A glycine sits in the middle of the binding site, on the face of a helix, where its lack of a side chain leaves a low spot among hydrophobic neighbours. It belongs to the target, a thiamine pyrophosphate enzyme N-terminal TPP-binding domain-containing protein. The binder is a helical minibinder of 76 residues. All structures and outcomes described here are computed, not measured.

Target sequence: MSEQQAAILKPETIVEEFKKNGVTHGVTIPDSETNYLYELMLEQPWLEVIPASREGETFAISYGLFVGGKVPVCLIQNTGMLESGDSIRGYGLDSNFPMVFIVGYRGWTRRGKITDSVARYTEPFLTAFGINYYLVEQNVDGDRISLAFEEARATKRPVCVLIGDEYHGFNR

Starting binder sequence: MDELLIAAAWGALKALFKEDPELAKLRKSDPDGVADYVKEEGAKRLENFEEGFEDLRDAIKELLTNDEIYDRYFNQ

The predicted pose of the binder on its target:
């Protein structure tokens, strides 16, 4: 196994972090490019997957779940996040919702190489909203998902987890 | 009413009906009765909804009483 092969991120690592943090619901946009993670989530008896039609809905549905006493996680792509700033403000920031949202970092590679322009604006967008984020690119980064949950709960604010685009749970 | 607030209402209802054995039974044995059960039981459970979420409470009422909105979210 090459050094590059050993540095991959597996969908099992992500799902184990959700379980460890008491996640009850995954609110997501179904996407053929993320089907390995989506399929693994569907296999978990402790996890309910709720498909949404737009990324803004994922934040709102998650807020409703949170008010209902559950532990949601949002799963979207950075392209949809850029369309969703007002819902992140209203249902995350203004509501004091300790929302963890997982964002596929389309166009970002493990060595910082940009292959799609959306990646140039992903971190600036989060910074403009004052939203802290963690980059997860490899299995050894997986515990940063737990750090995001810890931070969100401690601050009563949303926290983002960016998943690198070379992630092998996407159709690979 | 704000469509995103309705989406939040749906999330709250999903939470309120999680692990509901009668709903699970109806989905298998009498799926046509699910909407009536959710609407009636949802209204009862809404009476116990916590203070301080009045907009969300109103959105849950709209979701439970407006058939077009209900069908959009529960027609899955």
């Amino acid at each position: 196994m090459s050094e590059q092969q050993a540095a991959i991120l597996k969908p099992e690592t992500i799902v184990e972090e959700f379980k460890k943090n008491g996640v009850t619901h995954g609110v997501t946009i179904p996407d053929s490019e993320t089907n390995y993670l989506y399929e693994l989530m569907l296999e978990q008896p402790w996890l309910e997957v709720i498909p949404a039609s737009r990324e803004g809905e994922t934040f709102a549905i998650s807020y409703g779940l949170f008010v209902g006493g559950k532990v949601p996680v949002c799963l979207i792509q950075n392209t949809g996040m850029l369309e969703s700033g007002d819902s992140i403000r209203g249902y995350g920031l203004d509501s004091n919702f300790p929302m963890v949202f997982i964002v596929g970092y389309r166009g970002w590679t493990r060595r910082g190489k940009i292959t799609d322009s959306v990646a140039r604006y992903t971190e600036p967008f989060l910074t403009a909203f004052g939203i802290n984020y963690y980059l997860v690119e490899q299995n050894v980064d997986g515990d940063r998902i737990s750090l995001a949950f810890e931070e969100a709960r401690a601050t009563k604010r949303p926290v983002c987890v960016l998943i690198g685009d070379e992630y092998h749970g996407f159709n690979r | 009413m704000d469509e995103l607030l309705i989406a939040a209402a749906w999330g709250a209802l999903k939470a309120l009906f999680k692990e509901d054995p009668e709903l699970a039974k109806l989905r298998k044995s009498d799926p046509d009765g699910v909407a009536d059960y959710v609407k009636e039981e949802g209204a009862k459970r809404l009476e116990n909804f916590e203070e301080g979420f009045e907009d969300l409470r109103d959105a849950i009422k709209e979701l439970l009483t407006n058939d077009e909105i209900y069908d959009r979210y529960f027609n899955q």

The binder's first helix lies across that glycine, Gly64. Binder Leu4 and Leu5 meet target Tyr91, Ala8 rests on target Ala60, Trp10 covers target Ile50 and Ile61, and Ala12 faces Gly64 itself. From the binder's fourth helix, Phe49, Phe53 and Leu56 gather around target Val67. Each trial mutates the working design, the best sequence so far, and is compared with it.

## Trial 1: Positions 14, 15 and 18

Lysine 14 to methionine, alanine 15 to isoleucine and lysine 18 to glutamine together lower predicted affinity sharply. In the working design, both lysines form salt bridges with target Glu48, and Ala15 nestles against target Leu65, Gly68 and Lys70. The variant cannot be placed reliably on the target. Lost charge pairing and crowding at position 15 are both plausible causes, and this trial cannot separate them.

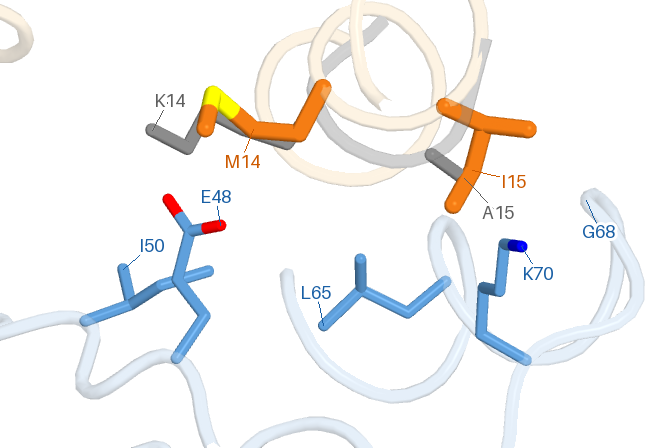
Alanine 15 to isoleucine and lysine 14 to methionine, with old side chains in gray, new ones in orange, and target Glu48, Ile50, Leu65, Gly68 and Lys70 in blue. In every panel, a dashed line is a polar contact in that particular model; a bond that most other predictions lack is treated as absent in the text.

## Trial 2: Positions 10, 11 and 18

With tryptophan 10 to phenylalanine, glycine 11 to phenylalanine and lysine 18 to histidine, the design ranks far worse. No dependable model of the complex emerges. The mutations shrink the ring that covers target Ile50 and Ile61, add bulk beside it, and replace the lysine that touches target His25 and pairs with Glu48. Any of these could contribute.

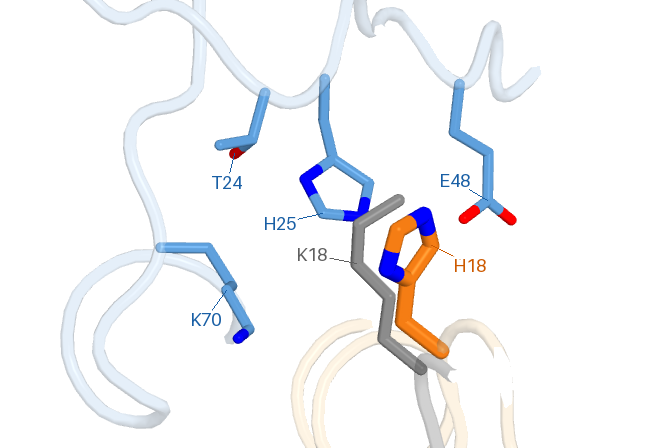
Lysine 18 to histidine, overlaid on the working design's pose, near target Thr24, His25, Glu48 and Lys70.

## Trial 3: Position 11

Mutating glycine 11 to tyrosine is predicted to be harmless, with no real gain. Gly11 only grazes target Ile61, Gly64 and Leu65, whereas the tyrosine lies against Ile50, Ile61 and Leu65. Meanwhile, binder Trp10 loses its hold on Ile50 and Ile61. One ring appears to take over the patch from another, which may explain the even result. The working design keeps glycine.

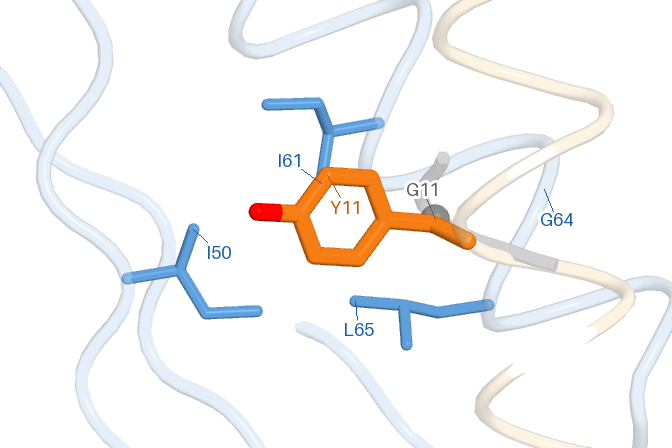
Glycine 11 to tyrosine, with target Ile50, Ile61, Gly64 and Leu65.

## Trial 4: Position 11 again

The mutation glycine 11 to serine sends computed binding far down. The variant has no trustworthy bound arrangement, so contacts cannot explain the loss. Size alone is an unlikely cause, since tyrosine is tolerated. Perhaps serine holds its hydroxyl close to target Ile61 and Leu65, whose side chains cannot hydrogen-bond to it.

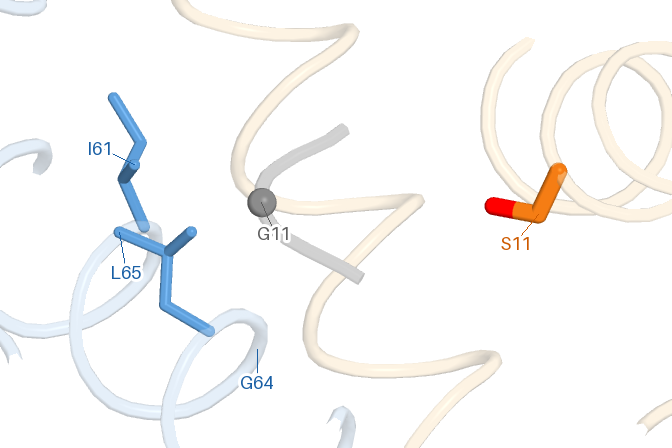
Glycine 11 to serine, overlaid on the working design's pose, beside target Ile61, Gly64 and Leu65.

## Trial 5: Positions 15 and 18

When alanine 15 to asparagine is paired with lysine 18 to tyrosine, predicted affinity is much lower. The binder's position on the target becomes uncertain. Tyrosine cannot reproduce the salt bridge to target Glu48, and asparagine puts a polar amide where a methyl group meets target Leu65 and Gly68.

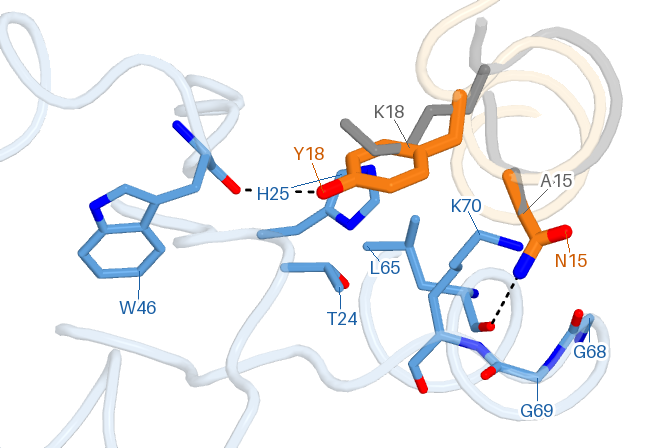
Alanine 15 to asparagine and lysine 18 to tyrosine, among target residues including His25, Trp46, Leu65, Gly68 and Lys70.

## Trial 6: Position 15

On its own, alanine 15 to asparagine ranks far worse. Again the complex cannot be modelled with confidence, even with binder Lys18 retained, so this mutation is enough to account for a loss like that in trial 5. The space between target Leu65, Gly68 and Lys70 probably suits a small, nonpolar side chain, a reading that also fits the bulkier isoleucine of trial 1.

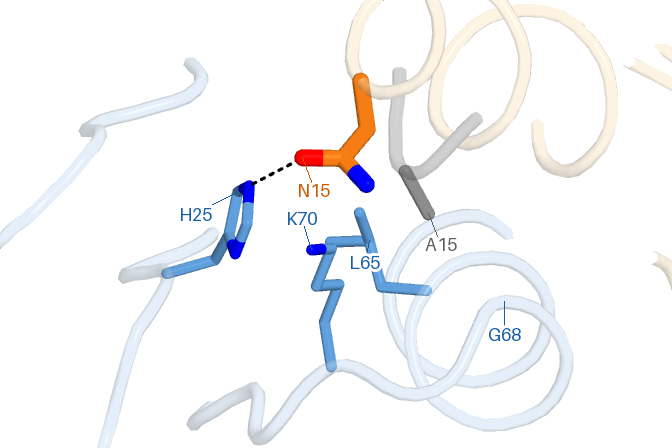
Alanine 15 to asparagine, with target His25, Leu65, Gly68 and Lys70.

## Trial 7: Positions 10 and 12

With tryptophan 10 to tyrosine and alanine 12 to valine, predicted affinity increases greatly. The partners stay the same: target Ile50 and Ile61 for position 10, and target Gly64 for position 12. Valine may fill the low spot over the glycine more completely, while tyrosine keeps an aromatic face against the isoleucines, but neither mutation is tested alone. Both enter the working design.

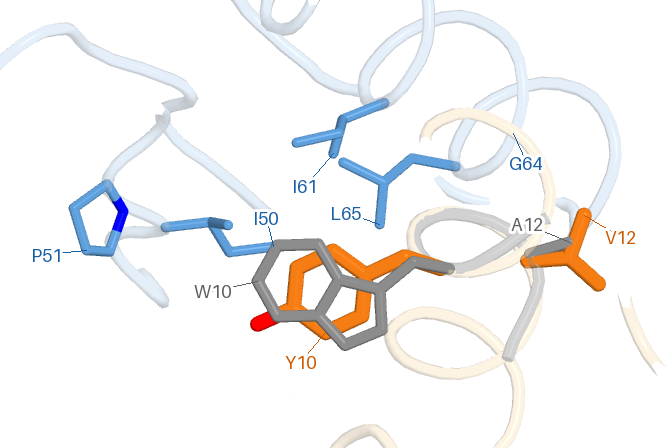
Tryptophan 10 to tyrosine and alanine 12 to valine, with target Ile50, Pro51, Ile61, Gly64 and Leu65.

## Trial 8: Positions 10, 49 and 56

Combining tyrosine 10 to leucine, phenylalanine 49 to valine and leucine 56 to asparagine is predicted to be very harmful. Beforehand, Tyr10 covers target Ile50 and Ile61, Phe49 presses on target Val67, and Leu56 just brushes that valine. Afterward, no reliable placement is found. Removing the rings probably costs hydrophobic packing, and a polar residue at position 56 might also unsettle the binder's own fold.

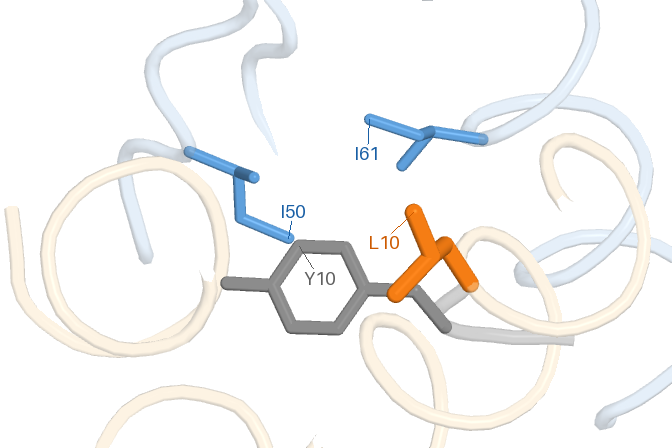
Tyrosine 10 to leucine, overlaid on the working design's pose, next to target Ile50 and Ile61.

## Trial 9: Positions 5, 46 and 50

After leucine 5 to glutamate, leucine 46 to valine and glutamate 50 to aspartate, computed binding goes up. The contacts offer no clear reason. Leu5 has a backbone hydrogen bond to target Tyr91, which Glu5 only skims, and binder positions 46 and 50 make no lasting contact with the target before or after. All three mutations are carried forward.

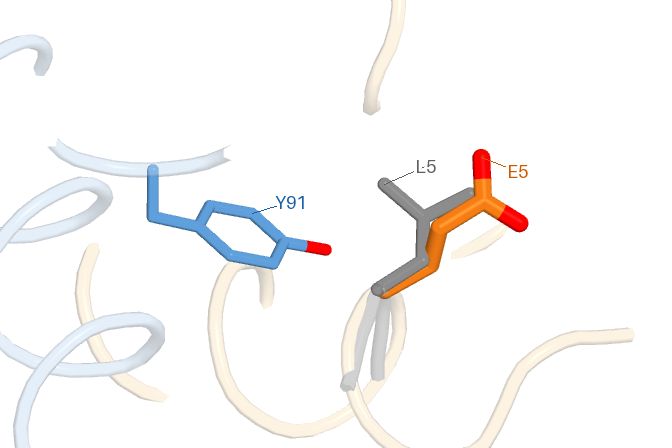
Leucine 5 to glutamate, beside target Tyr91.

## Trial 10: Position 76

Changing glutamine 76 to methionine leaves predicted affinity about the same. Either side chain makes only glancing contact with target Pro51, so the binder's C-terminal residue probably buries too little surface for its chemistry to matter much. Glutamine stays.

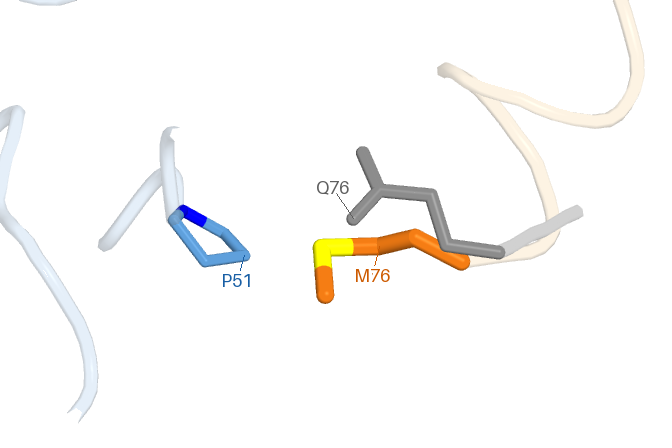
Glutamine 76 to methionine, near target Pro51.

## Trial 11: Position 14

With lysine 14 to isoleucine, predicted affinity is higher. The lysine pairs with target Glu48 and leans on Ile50; isoleucine gives up the salt bridge, keeps Ile50 and reaches target Leu65. The binder also shifts, bringing its Leu4 against target Gly56 and its Ala7 against target Glu57, while Glu5 gains a hydrogen bond to target Tyr91.

Exposed salt bridges compete with water and often contribute little, so covering hydrophobic surface may be the better use of this position. The result also suggests that losing Lys14 is not in itself the problem in trial 1. Ile14 joins the working design.

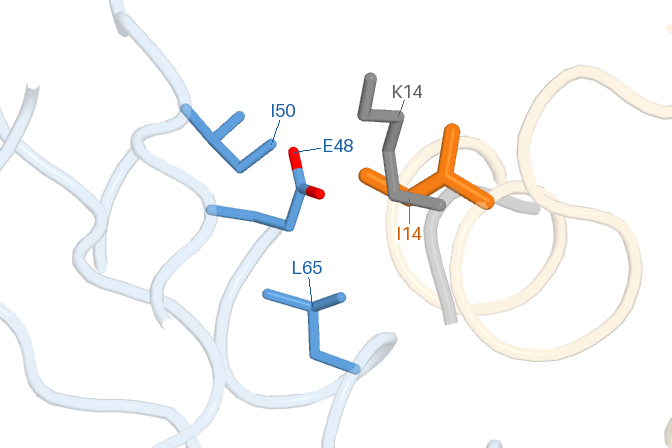
Lysine 14 to isoleucine, with target Glu48, Ile50 and Leu65.

## Trial 12: Positions 7, 8 and 45

A variant carrying alanine 7 to valine, alanine 8 to tryptophan and arginine 45 to tyrosine ranks worse. Val7 adds contact with target Ala60 and Ile61, and Trp8 trades Ala60 for target Tyr63 and Tyr91. In the third helix, Tyr45 keeps target Gly69 but loses Gly68. Binder Glu5 also loses its hydrogen bonding to Tyr91. The added bulk may displace the start of the first helix, costing more than the new packing returns.

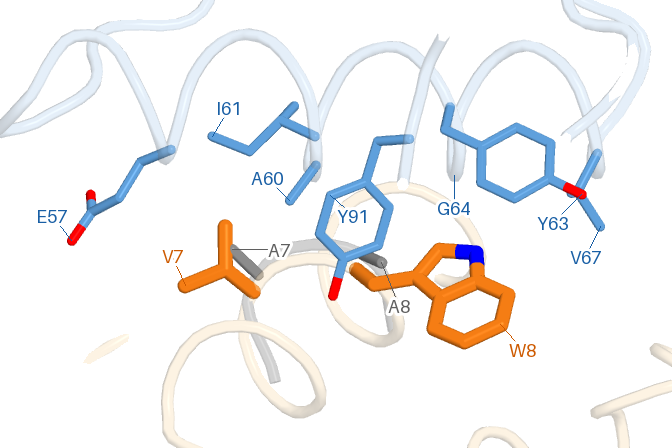
Alanine 8 to tryptophan and alanine 7 to valine, among target residues including Glu57, Ala60, Ile61, Tyr63 and Tyr91.

## Trial 13: Positions 8, 11 and 12

Alanine 8 to serine, glycine 11 to alanine and valine 12 to glutamine are made together, and predicted affinity decreases steeply. Ser8 hydrogen-bonds to the backbone of target Ala60 and Gly64, and Ala11 settles against target Ile61, Gly64 and Leu65. Gln12 still touches target Gly64 and Val67 but lacks the backbone-to-backbone hydrogen bond that Val12 makes with Gly64 in the working design. Binder Tyr10 also parts from Ile61. Polar groups must shed water to enter this hydrophobic stretch, and the new bonds may not repay that cost.

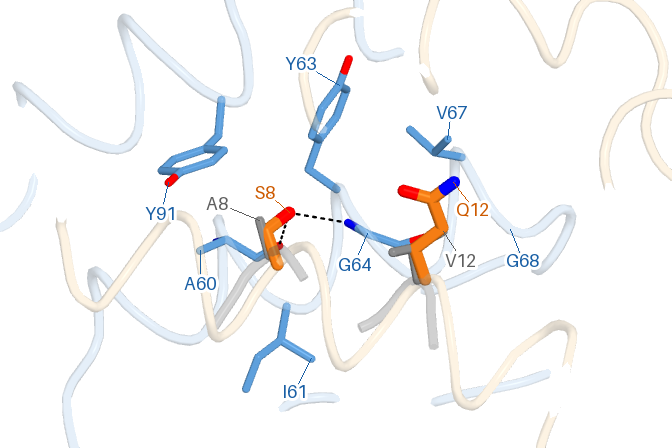
Valine 12 to glutamine and alanine 8 to serine, among target residues including Ala60, Ile61, Gly64 and Val67.

## Trial 14: Position 5

Reverting glutamate 5 to leucine leaves computed binding essentially level. The side-chain hydrogen bond to target Tyr91 disappears, as does the backbone bond from binder Leu4, but the backbone bond from position 5 remains. This side chain seems to matter little, which hints that the gain in trial 9 comes from the other mutations, although the working design has since changed. Glu5 is retained.

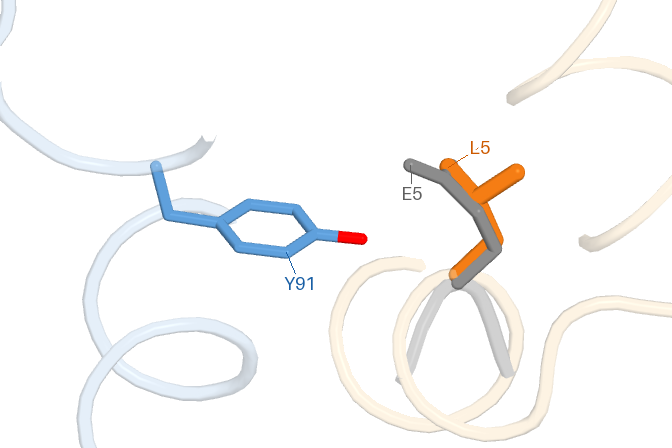
Glutamate 5 to leucine, beside target Tyr91.

## Trial 15: Positions 4, 41 and 45

Together, leucine 4 to phenylalanine, glutamate 41 to aspartate and arginine 45 to glycine are predicted to be strongly harmful. Phe4 keeps the leucine's partners, target Gly56, Glu57 and Tyr91, and adds Arg54. Position 41 loses its faint touch on target Val67, and position 45 no longer reaches target Gly68 and Gly69. Nearby, binder Glu47 loses its backbone hydrogen bond to target Asn96 and its salt bridge with target Lys156. Glycine may loosen the third helix and the following loop, though its effect is not isolated.

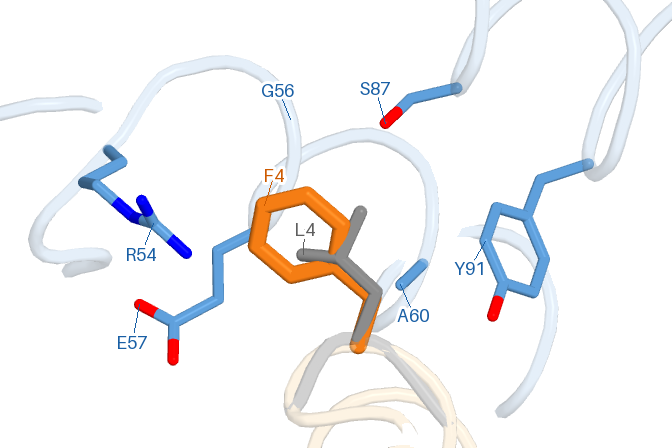
Leucine 4 to phenylalanine, with target Arg54, Gly56, Glu57, Ala60, Ser87 and Tyr91.

## Trial 16: Positions 8 and 45

With alanine 8 to valine and arginine 45 to tryptophan, predicted affinity is far lower. Val8 keeps target Ala60 and extends to Tyr63 and Tyr91, but Trp45 finds no stable contact to replace those with target Gly68 and Gly69. Binder Leu4 loses target Gly56, Glu57 and its backbone bond to Tyr91. As in trial 12, the cause could be extra bulk at position 8, the missing arginine, or both.

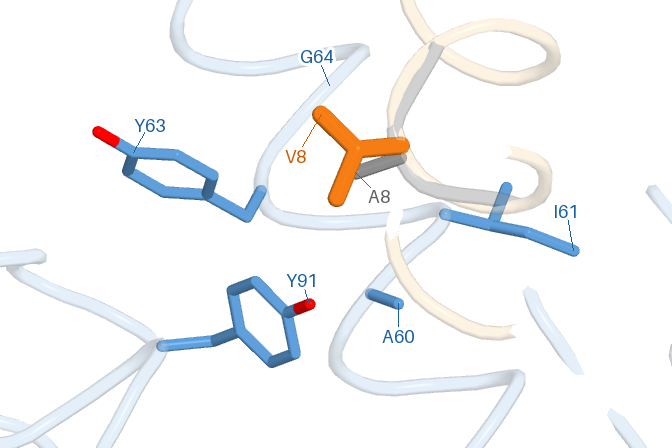
Alanine 8 to valine, with target Ala60, Ile61, Tyr63, Gly64 and Tyr91.

## What the target wants

The best design overall is the working design from trial 11, which ranks far better than the start and has a confidently modelled interface. It carries leucine 5 to glutamate, tryptophan 10 to tyrosine, alanine 12 to valine, lysine 14 to isoleucine, leucine 46 to valine and glutamate 50 to aspartate.

Final binder sequence: MDELEIAAAYGVLIALFKEDPELAKLRKSDPDGVADYVKEEGAKRVENFDEGFEDLRDAIKELLTNDEIYDRYFNQ

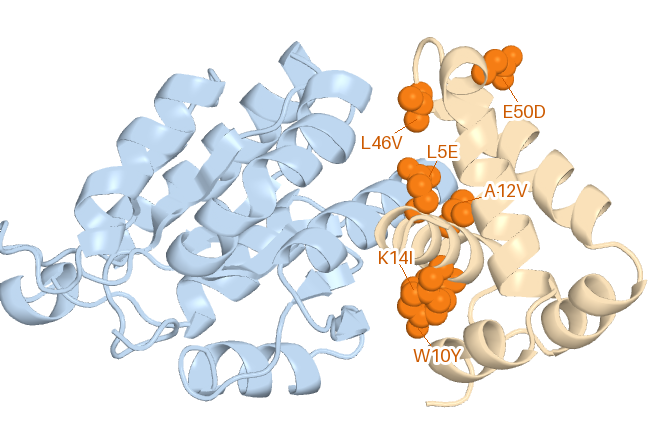
The whole final complex, with the target in pale blue, the binder in pale orange, and side chains that differ from the start as orange spheres.

The predictions favor a largely nonpolar helix face laid across target Ala60, Ile61, Gly64 and Leu65. On the binder, that means tyrosine at position 10 together with valine at 12, isoleucine in preference to lysine at 14, and small alanines at 8 and 15. Binder Leu4 and the backbone at position 5 hold target Tyr91, with glutamate or leucine serving about equally at 5. Around this core, binder Phe49 covers target Val67, Arg45 lies along target Gly68 and Gly69, Val46 meets target Phe66, and Glu47 pairs with target Lys156.

The clearest things to avoid, according to the predictions, are serine at binder position 11 and asparagine at 15. Combined mutations also argue, less directly, against polar side chains at 8 and 12, extra bulk at 8, replacing Lys18 or Arg45, and removing the rings at 10 and 49. Several variants add contacts and still rank worse, so the predictions favor a close hydrophobic fit that keeps the surrounding anchors in place.